# Mutating an antibody Fv against a Xanthomonas SmpA/OmlA lipoprotein

The target was a lipoprotein SmpA/OmlA domain-containing protein from Xanthomonas, possibly a single domain of the full protein.

Target sequence: MQTAQDFDATAWKSQRGVAFEDNTRIYMTEALKQVIHVGMRREDVIALLGPPDYTEKGEITSTDAYYLGISPYAADTQEYDIQYQDGKVVSHRTVQG

The site spanned strands, neighbouring loops and a short helical stretch, mixing acidic, aromatic and aliphatic side chains.

Starting Fv: VH: QVQLQESGPGLVKPSETLSLTCTVSGFDVRFNYLHWVRQAPGKGLEWLGVINPIRITIYNTPFTSRLTISVDTSKNQFSLKLSSVTAADTAVYYCARELKRRFAHWGQGTLVTVSS VL: EIVLTQSPDFQSVTPKEKVTITCRASQSVGNDLHWYQQKPDQSPKLLIKHASTLESGIPSRFSGSGSGTDFTLTINSLEAEDAATYYCQQSSNGIVTFGQGTKLEIK

Folding the sequences together gives this model.
């Protein structure tokens, strides 16, 4: 398991499209939280993480969602949400899918 | 863009099995929470059940003995089978995609009538 | 099972008026309470997600509030096109329930 200072963007990107049962992004979220910051431009986040699995647009904000994997504690699916306003990160967190 | 469309027979005889298919586009059934909801004429919305991305199903309690929800990943479809139907099962049936606990996308609905 | 009770069941309203519809949950659902509009012969349409967040494309005259057990949908200046039936929905424990519906008609 990576430390927060060792986020591996290549490993993260390699997991796009991998089934939830096999997806290793679920183990990378602590490291991810250390490299994603409020105020980052969406273009820079996408350069780091690759394209989101889906996007939800609201009137003022939008949310990019990245599929993570299965929670080790609850056997449910998890996603990482990155919310933007005016093209800049305003929040980011793990959510149940 | 996201689309869901229900298909199946509009008329089913009592005691038989109601069988519907939802064909989707704009998303992959493998990664999604997929629901069936119905609405009897003039009545409210009634949730039937869900199948999640790891193929776990949860059915509304009245339907646990009669309902099966399944996914066909090769066709990007999911299906409903409701056995032993009666006139009380006459309704418009909707398939729906859940995003984070709410129904963001719905099919157009299909009326199924249970009659002799 | 979490029961959602809406009030009123039916309301006849004048255009430009403020309309308030309530939804009470039999136990706390946090903010996982969502609102839908359904016009005759149409599928439900998501209006408000997570109690208060307006869905993209929904007019700003719609708003939602509340948390826990008591929730409100507000239409601040009713338009003729808002005549519809409105439903609240929750799924906080993986089992989905809807309110019984509130029908709005225009006078």
């Amino acid at each position: 398991m990576q430390t927060a200072q060792d986020f591996d963007a290549t490993a993260w990107k390699s997991q796009r499209g991998v089934a939830f049962e096999d997806n290793t992004r679920i183990y990378m979220t602590e490291a991810l939280k250390q490299v994603i910051h409020v105020g980052m431009r969406r273009e820079d986040v996408i350069a780091l993480l690759g394209p989101p699995d889906y996007t939800e647009k609201g009137e003022i904000t939008s949310t990019d969602a990245y599929y993570l994997g299965i929670s080790p504690y609850a056997a449910d699916t998890q996603e990482y949400d990155i919310q933007y306003q005016d093209g800049k990160v305003v929040s980011h967190r793990t959510v149940q899918g | 863009q996201v689309q869901l469309q229900e298909s199946g027979p509009g008329l089913v005889k009592p005691s038989e099995t109601l069988s519907l298919t939802c064909t989707v586009s704009g998303f992959d059934v493998r990664f999604n929470y997929l629901h069936w909801v119905r609405q009897a004429p003039g009545k409210g919305l009634e949730w039937l059940g869900v199948i999640n991305p790891i193929r776990i199903t949860i059915y509304n309690t009245p339907f646990t003995s009669r309902l099966t929800i399944s996914v066909d990943t090769s066709k990007n479809q999911f299906s409903l089978k409701l056995s032993s139907v009666t006139a009380a099962d006459t309704a418009v049936y909707y398939c729906a995609r859940e995003l984070k606990r709410r129904f963001a996308h719905w099919g157009q609905g299909t009326l199924v009538t249970v009659s002799s | 099972e979490i029961v959602l009770t809406q009030s009123p069941d039916f309301q006849s309203v004048t255009p430009k008026e403020k309309v308030t519809i309530t939804c009470r949950a039999s136990q706390s659902v946090g903010n996982d309470l969502h609102w839908y509009q359904q016009k005759p012969d149409q599928s439900p349409k998501l209006l408000i997600k997570h109690a208060s967040t307006l869905e993209s494309g929904i007019p700003s005259r719609f708003s939602g509030s509340g948390s826990g057990t008591d929730f409100t949908l507000t239409i601040n200046s009713l338009e003729a096109e808002d005549a519809a039936t409105y439903y609240c929905q929750q799924s906080s424990n993986g089992i989905v329930t809807f309110g019984q519906g509130t029908k709005l008609e225009i006078k």

Numbering is sequential along each chain rather than by an antibody scheme. Binder residues are marked heavy or light, and unmarked residues belong to the target. Every structure and outcome here reflects how a computational model saw the interface, and none was measured at the bench.

At the outset, heavy CDR-H1 and CDR-H2 lay over F20, Y67, I70 and T77, while CDR-H3 faced Y54, E56, E79 and D81. Each variant was made from and compared with the incumbent, the best design so far.

## Heavy P53F

Heavy P53F, in CDR-H2, had a strongly negative predicted effect. The proline had rested against F20 and T77, whereas the variant could not be placed reliably on the target. Phenylalanine may have been too bulky, or the loop may have needed proline's rigidity.

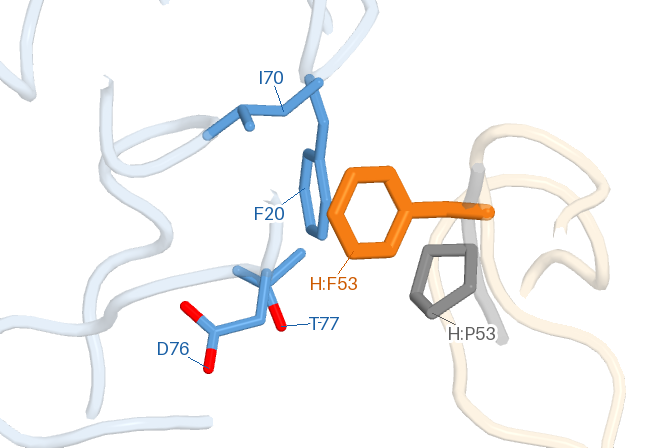
Heavy P53F is shown near F20, I70, D76 and T77, with the old side chain gray, the new one orange and target residues blue. Dashes in these pictures mark polar contacts in a single prediction; the discussion ignores those that don't recur across predictions.

## Heavy K100I

For heavy K100I, in CDR-H3, the predicted effect was severely negative. Lysine had formed salt bridges with E56, E79 and D81, hydrogen-bonded to Y54 and leaned on V95. With isoleucine, no dependable binding mode emerged, probably because a short hydrocarbon offered nothing to the clustered carboxylates.

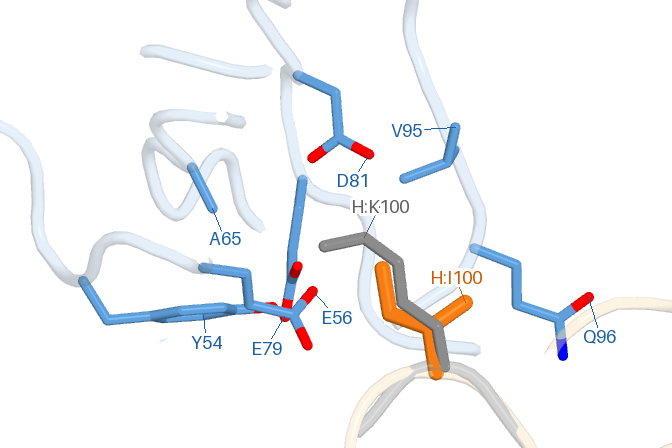
Heavy K100I is overlaid on the earlier design's pose, among Y54, E56, E79, D81 and V95.

## Heavy R101K

The predicted effect of heavy R101K, also in CDR-H3, was positive, and this variant became the incumbent. Arginine had hydrogen-bonded to Q96, but lysine kept the charge without finding a lasting partner. Heavy K100 also lost its contact with V95, so the contacts did not explain the gain.

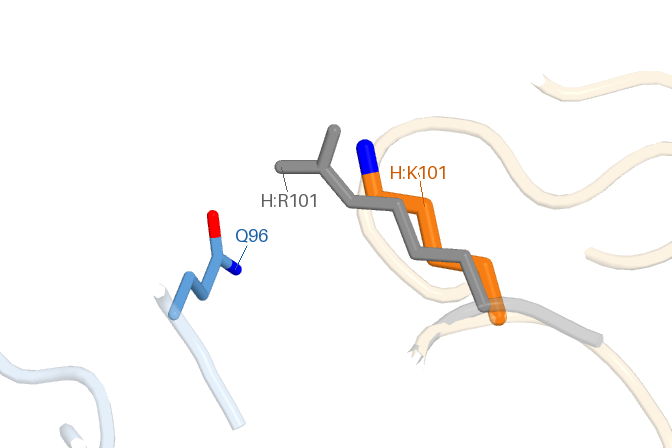
Heavy R101K is shown beside Q96.

## Light S92T

Light S92T, in CDR-L3, was neutral in the prediction and was not kept. Neither serine nor threonine, with its extra methyl group, engaged the target consistently.

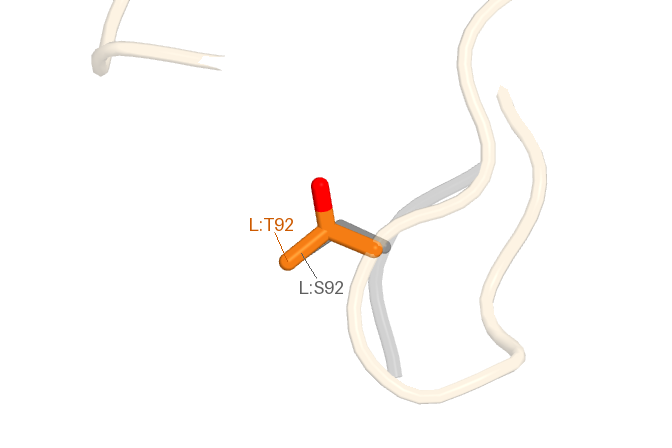
Light S92T is shown with no target residue near enough to draw.

## Heavy V29I and heavy K101F

Together, heavy V29I in CDR-H1 and heavy K101F had a strongly negative predicted effect. Heavy position 29 made no stable target contact in either form, and the phenylalanine only grazed Q96. Removing a positive charge near an acidic surface may have hurt, as may crowding within CDR-H1, but the mutations were not tested separately.

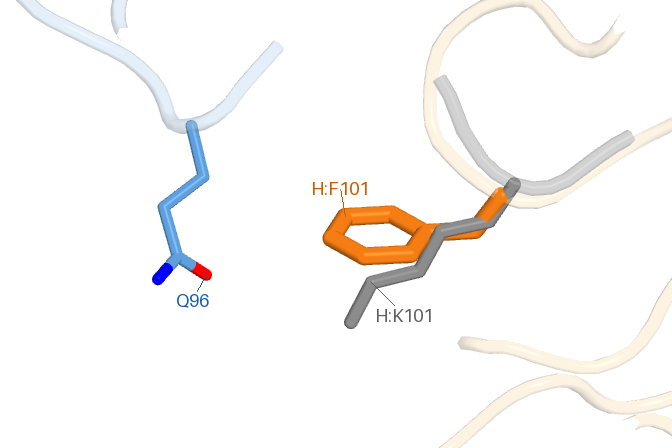
Heavy K101F is shown beside Q96.

## Light K49Q

The framework mutation light K49Q left the prediction essentially unchanged, and the incumbent stayed. This lysine had formed a salt bridge with E56 in the starting design but only brushed it by now. Glutamine let go of it, while the light G57 backbone gained a hydrogen bond to E59, perhaps an even trade.

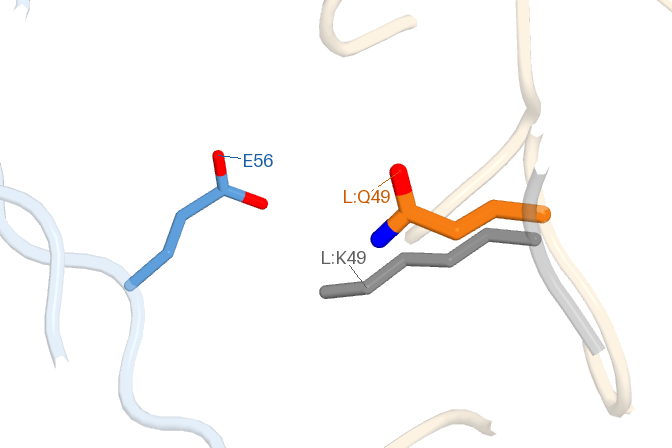
Light K49Q is shown near E56.

## Heavy R30F

Heavy R30F, in CDR-H1, had a positive predicted effect and was carried forward. Arginine had only skimmed G17, whereas phenylalanine settled against A19, and heavy K100 regained V95. An aromatic ring plausibly suited alanine's small nonpolar surface better than a flexible, charged side chain did.

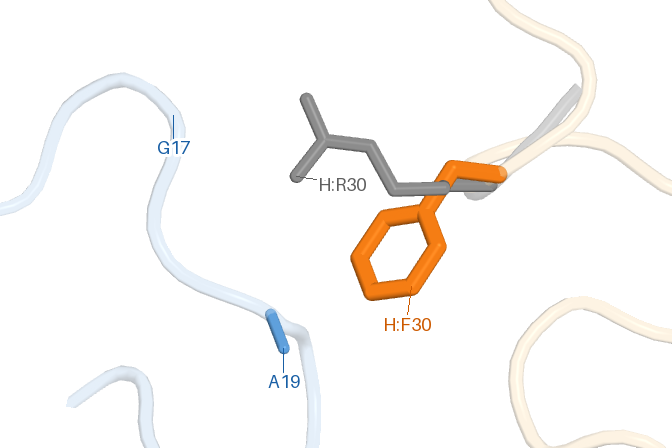
Heavy R30F is shown with G17 and A19.

## Heavy Y33F and heavy K101R

Pairing heavy Y33F in CDR-H1 with the reversion heavy K101R made no appreciable predicted difference, and neither was retained. Without its hydroxyl, the ring lost the hydrogen bond to T77 but still lay against G97. Arginine brushed Q96, as lysine had, and also G97. The hydrogen bond looked dispensable, although opposing effects could have cancelled.

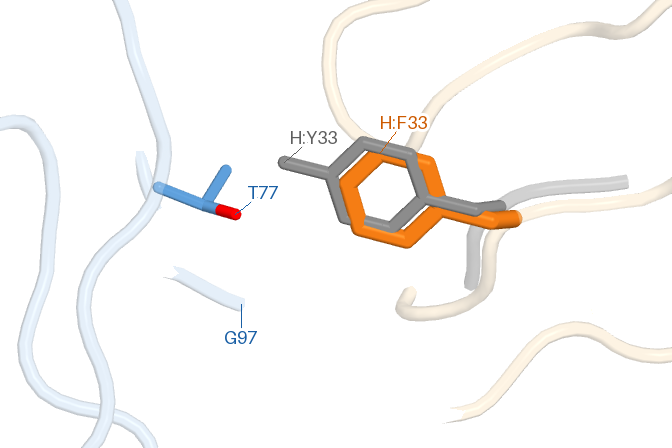
Heavy Y33F is shown with T77 and G97.

## Light E55S

The predicted effect of light E55S, in CDR-L2, was neutral, so glutamate stayed. Neither residue had a persistent target contact, which may be why removing a negative charge brought no benefit against this acidic site.

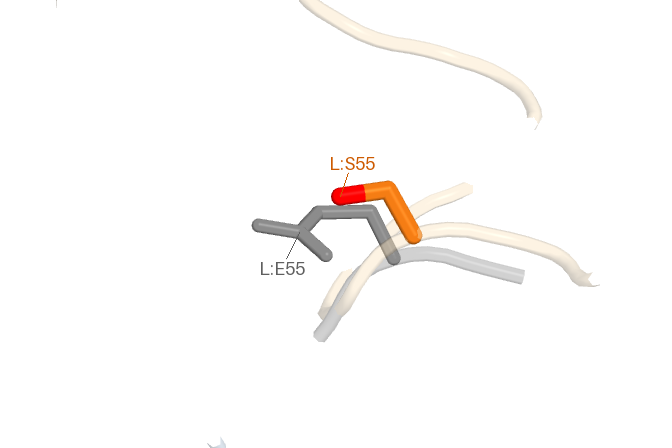
Light E55S is shown with no target residue within drawing range.

## Heavy L99A

Shortening a CDR-H3 side chain with heavy L99A had a sharply negative predicted effect. Leucine had nestled against Y54 and E56, which alanine could scarcely reach. Lost packing, particularly over the tyrosine ring, was the likely cost.

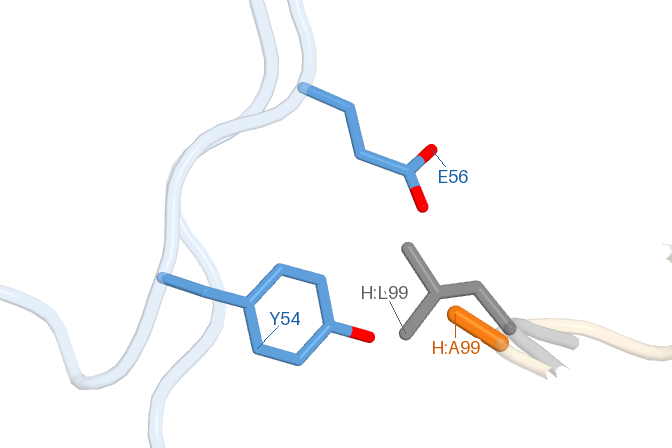
Heavy L99A is shown with Y54 and E56.

## Heavy L99R and heavy K100L

With heavy L99R and heavy K100L combined, the predicted effect was strongly negative. The incumbent had leucine against Y54 and E56 and lysine among the carboxylates, but the variant had no trustworthy placement. Net charge was preserved, suggesting that the exact positions of the cation and the hydrophobic group mattered.

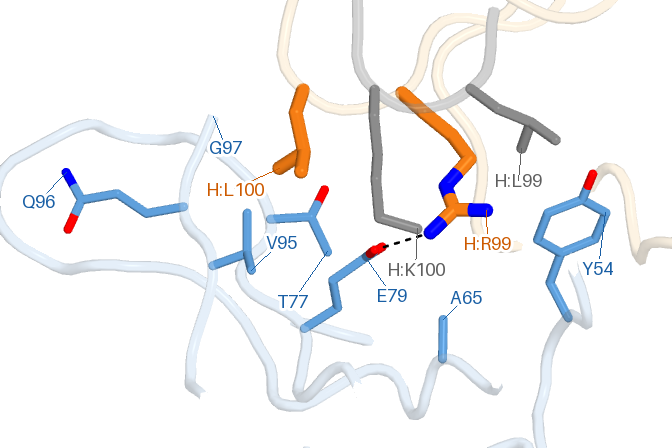
Heavy L99R and heavy K100L are shown among Y54, A65, T77, E79 and V95.

## Heavy L99R and light S56Y

Heavy L99R with light S56Y, in CDR-L2, gave a negative predicted effect. Arginine stayed against Y54 but left E56, and heavy K100 lost both its hydrogen bond to Y54 and its contact with V95. The new tyrosine spread across K57, G58 and E59, where serine had met only G58. Disturbance of CDR-H3 may have outweighed that broader contact, though neither mutation was isolated.

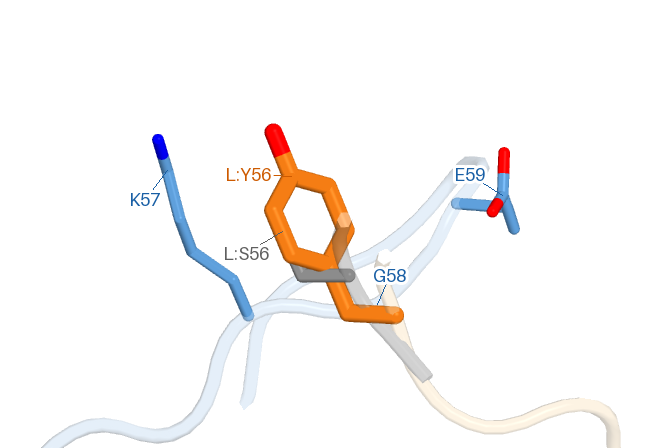
Light S56Y is shown alongside K57, G58 and E59.

## Heavy E98A and light V96A

The predicted effect of heavy E98A in CDR-H3 plus light V96A in CDR-L3 was positive, and both entered the incumbent. The glutamate had made only glancing contact with G97, and neither the valine nor either alanine held on to the target. Heavy K101, however, now packed against Q96. Removing an acid may have eased repulsion, or smaller side chains may have let CDR-H3 settle; the credit belonged to the pair.

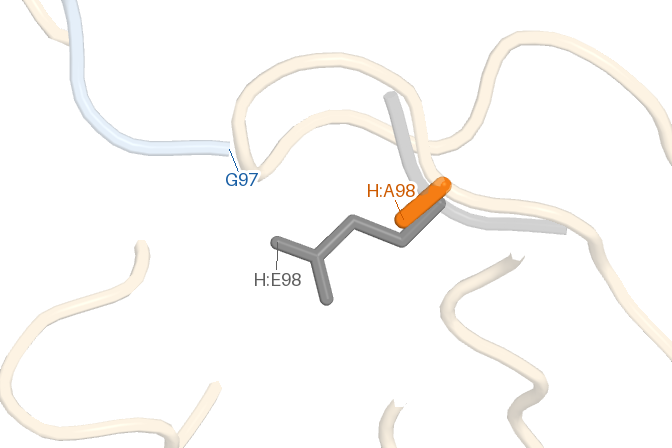
Heavy E98A is shown near G97.

## Light S56D

Light S56D had a negligible predicted effect and was set aside. Serine had lain against K57 and G58, with a main-chain hydrogen bond to the K57 backbone. Aspartate kept only the packing with K57 and brought its charge close to E59. These changes looked unfavorable, so this edge of the interface was apparently tolerant.

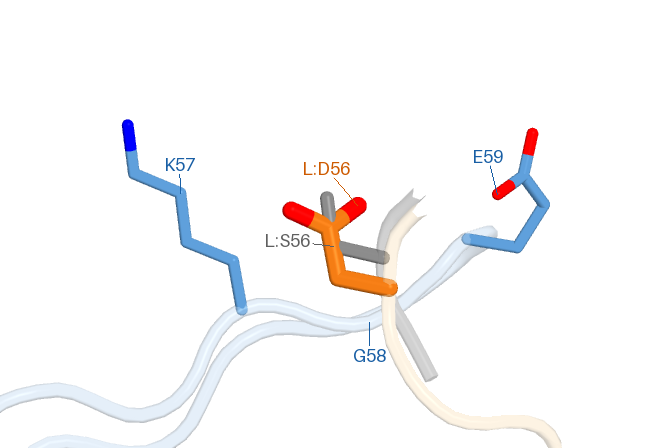
Light S56D is shown alongside K57, G58 and E59.

## Heavy F31T and heavy N32F

Heavy F31T and heavy N32F, neighbours in CDR-H1, produced a large negative predicted effect. The original phenylalanine had covered G17, F20 and Y67, while threonine hardly reached F20 and Y67. The new ring firmed up asparagine's marginal contact with Y67.

Elsewhere, heavy Y33 gained a hydrogen bond to D76, heavy K101 exchanged its hydrogen bond and packing with Q96 for a hydrogen bond to the G97 backbone, and heavy K100 lost V95. Moving the ring along the loop probably sacrificed packing that the new contacts could not replace.

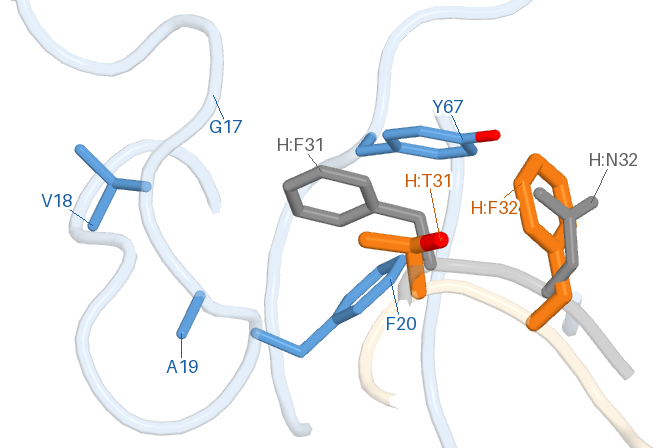
Heavy F31T and heavy N32F are shown with G17, V18, A19, F20 and Y67.

## Heavy L99H

For heavy L99H, the predicted effect was strongly negative. Histidine kept leucine's packing against Y54 and E56 and added a hydrogen bond to Y54, so the contacts alone did not account for it. Taken with the alanine and arginine variants, this suggested a need for both leucine's bulk and its nonpolar character.

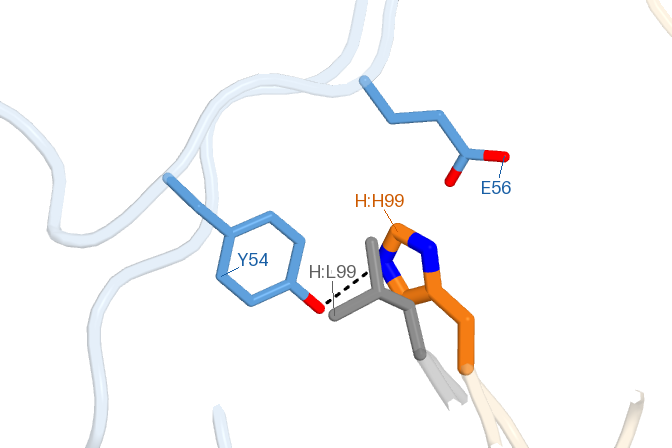
Heavy L99H is shown with Y54 and E56.

## The resulting design

The best design carried heavy R30F, heavy E98A, heavy R101K and light V96A. It fared far better than the start in the predictions, and its interface was modelled with confidence.

Final Fv: VH: QVQLQESGPGLVKPSETLSLTCTVSGFDVFFNYLHWVRQAPGKGLEWLGVINPIRITIYNTPFTSRLTISVDTSKNQFSLKLSSVTAADTAVYYCARALKKRFAHWGQGTLVTVSS VL: EIVLTQSPDFQSVTPKEKVTITCRASQSVGNDLHWYQQKPDQSPKLLIKHASTLESGIPSRFSGSGSGTDFTLTINSLEAEDAATYYCQQSSNGIATFGQGTKLEIK

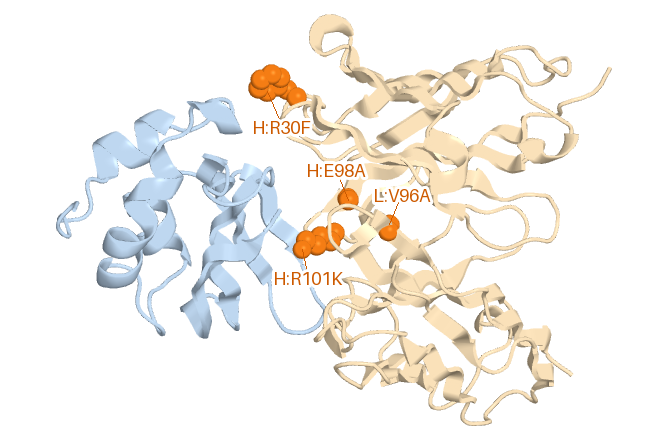
The whole final complex is shown with the target pale blue, the binder pale orange and side chains that differ from the start as orange spheres.

## What this target wants from a binder

The predictions favored lysine at heavy 100, reaching E56, E79 and D81, beside leucine at heavy 99 against Y54. Over the patch around A19, F20 and Y67, they favored phenylalanine at heavy 30, proline at heavy 53 and, judging from a paired mutation, phenylalanine at heavy 31. Heavy I54 against E21 and I70, and heavy R102 paired with E56, also featured in the final interface but were never varied.

Lysine was preferred at heavy 101, although arginine was tolerated alongside heavy Y33F. Alanines at heavy 98 and light 96 helped as a pair, while the light-chain mutations tried alone changed little.

The predictions argued against removing or shifting the charge at heavy 100, putting a small or polar residue at heavy 99, placing a bulky ring at heavy 53, or moving the aromatic group off heavy 31. Added hydrogen bonds did not rescue variants that gave up well-fitted nonpolar side chains.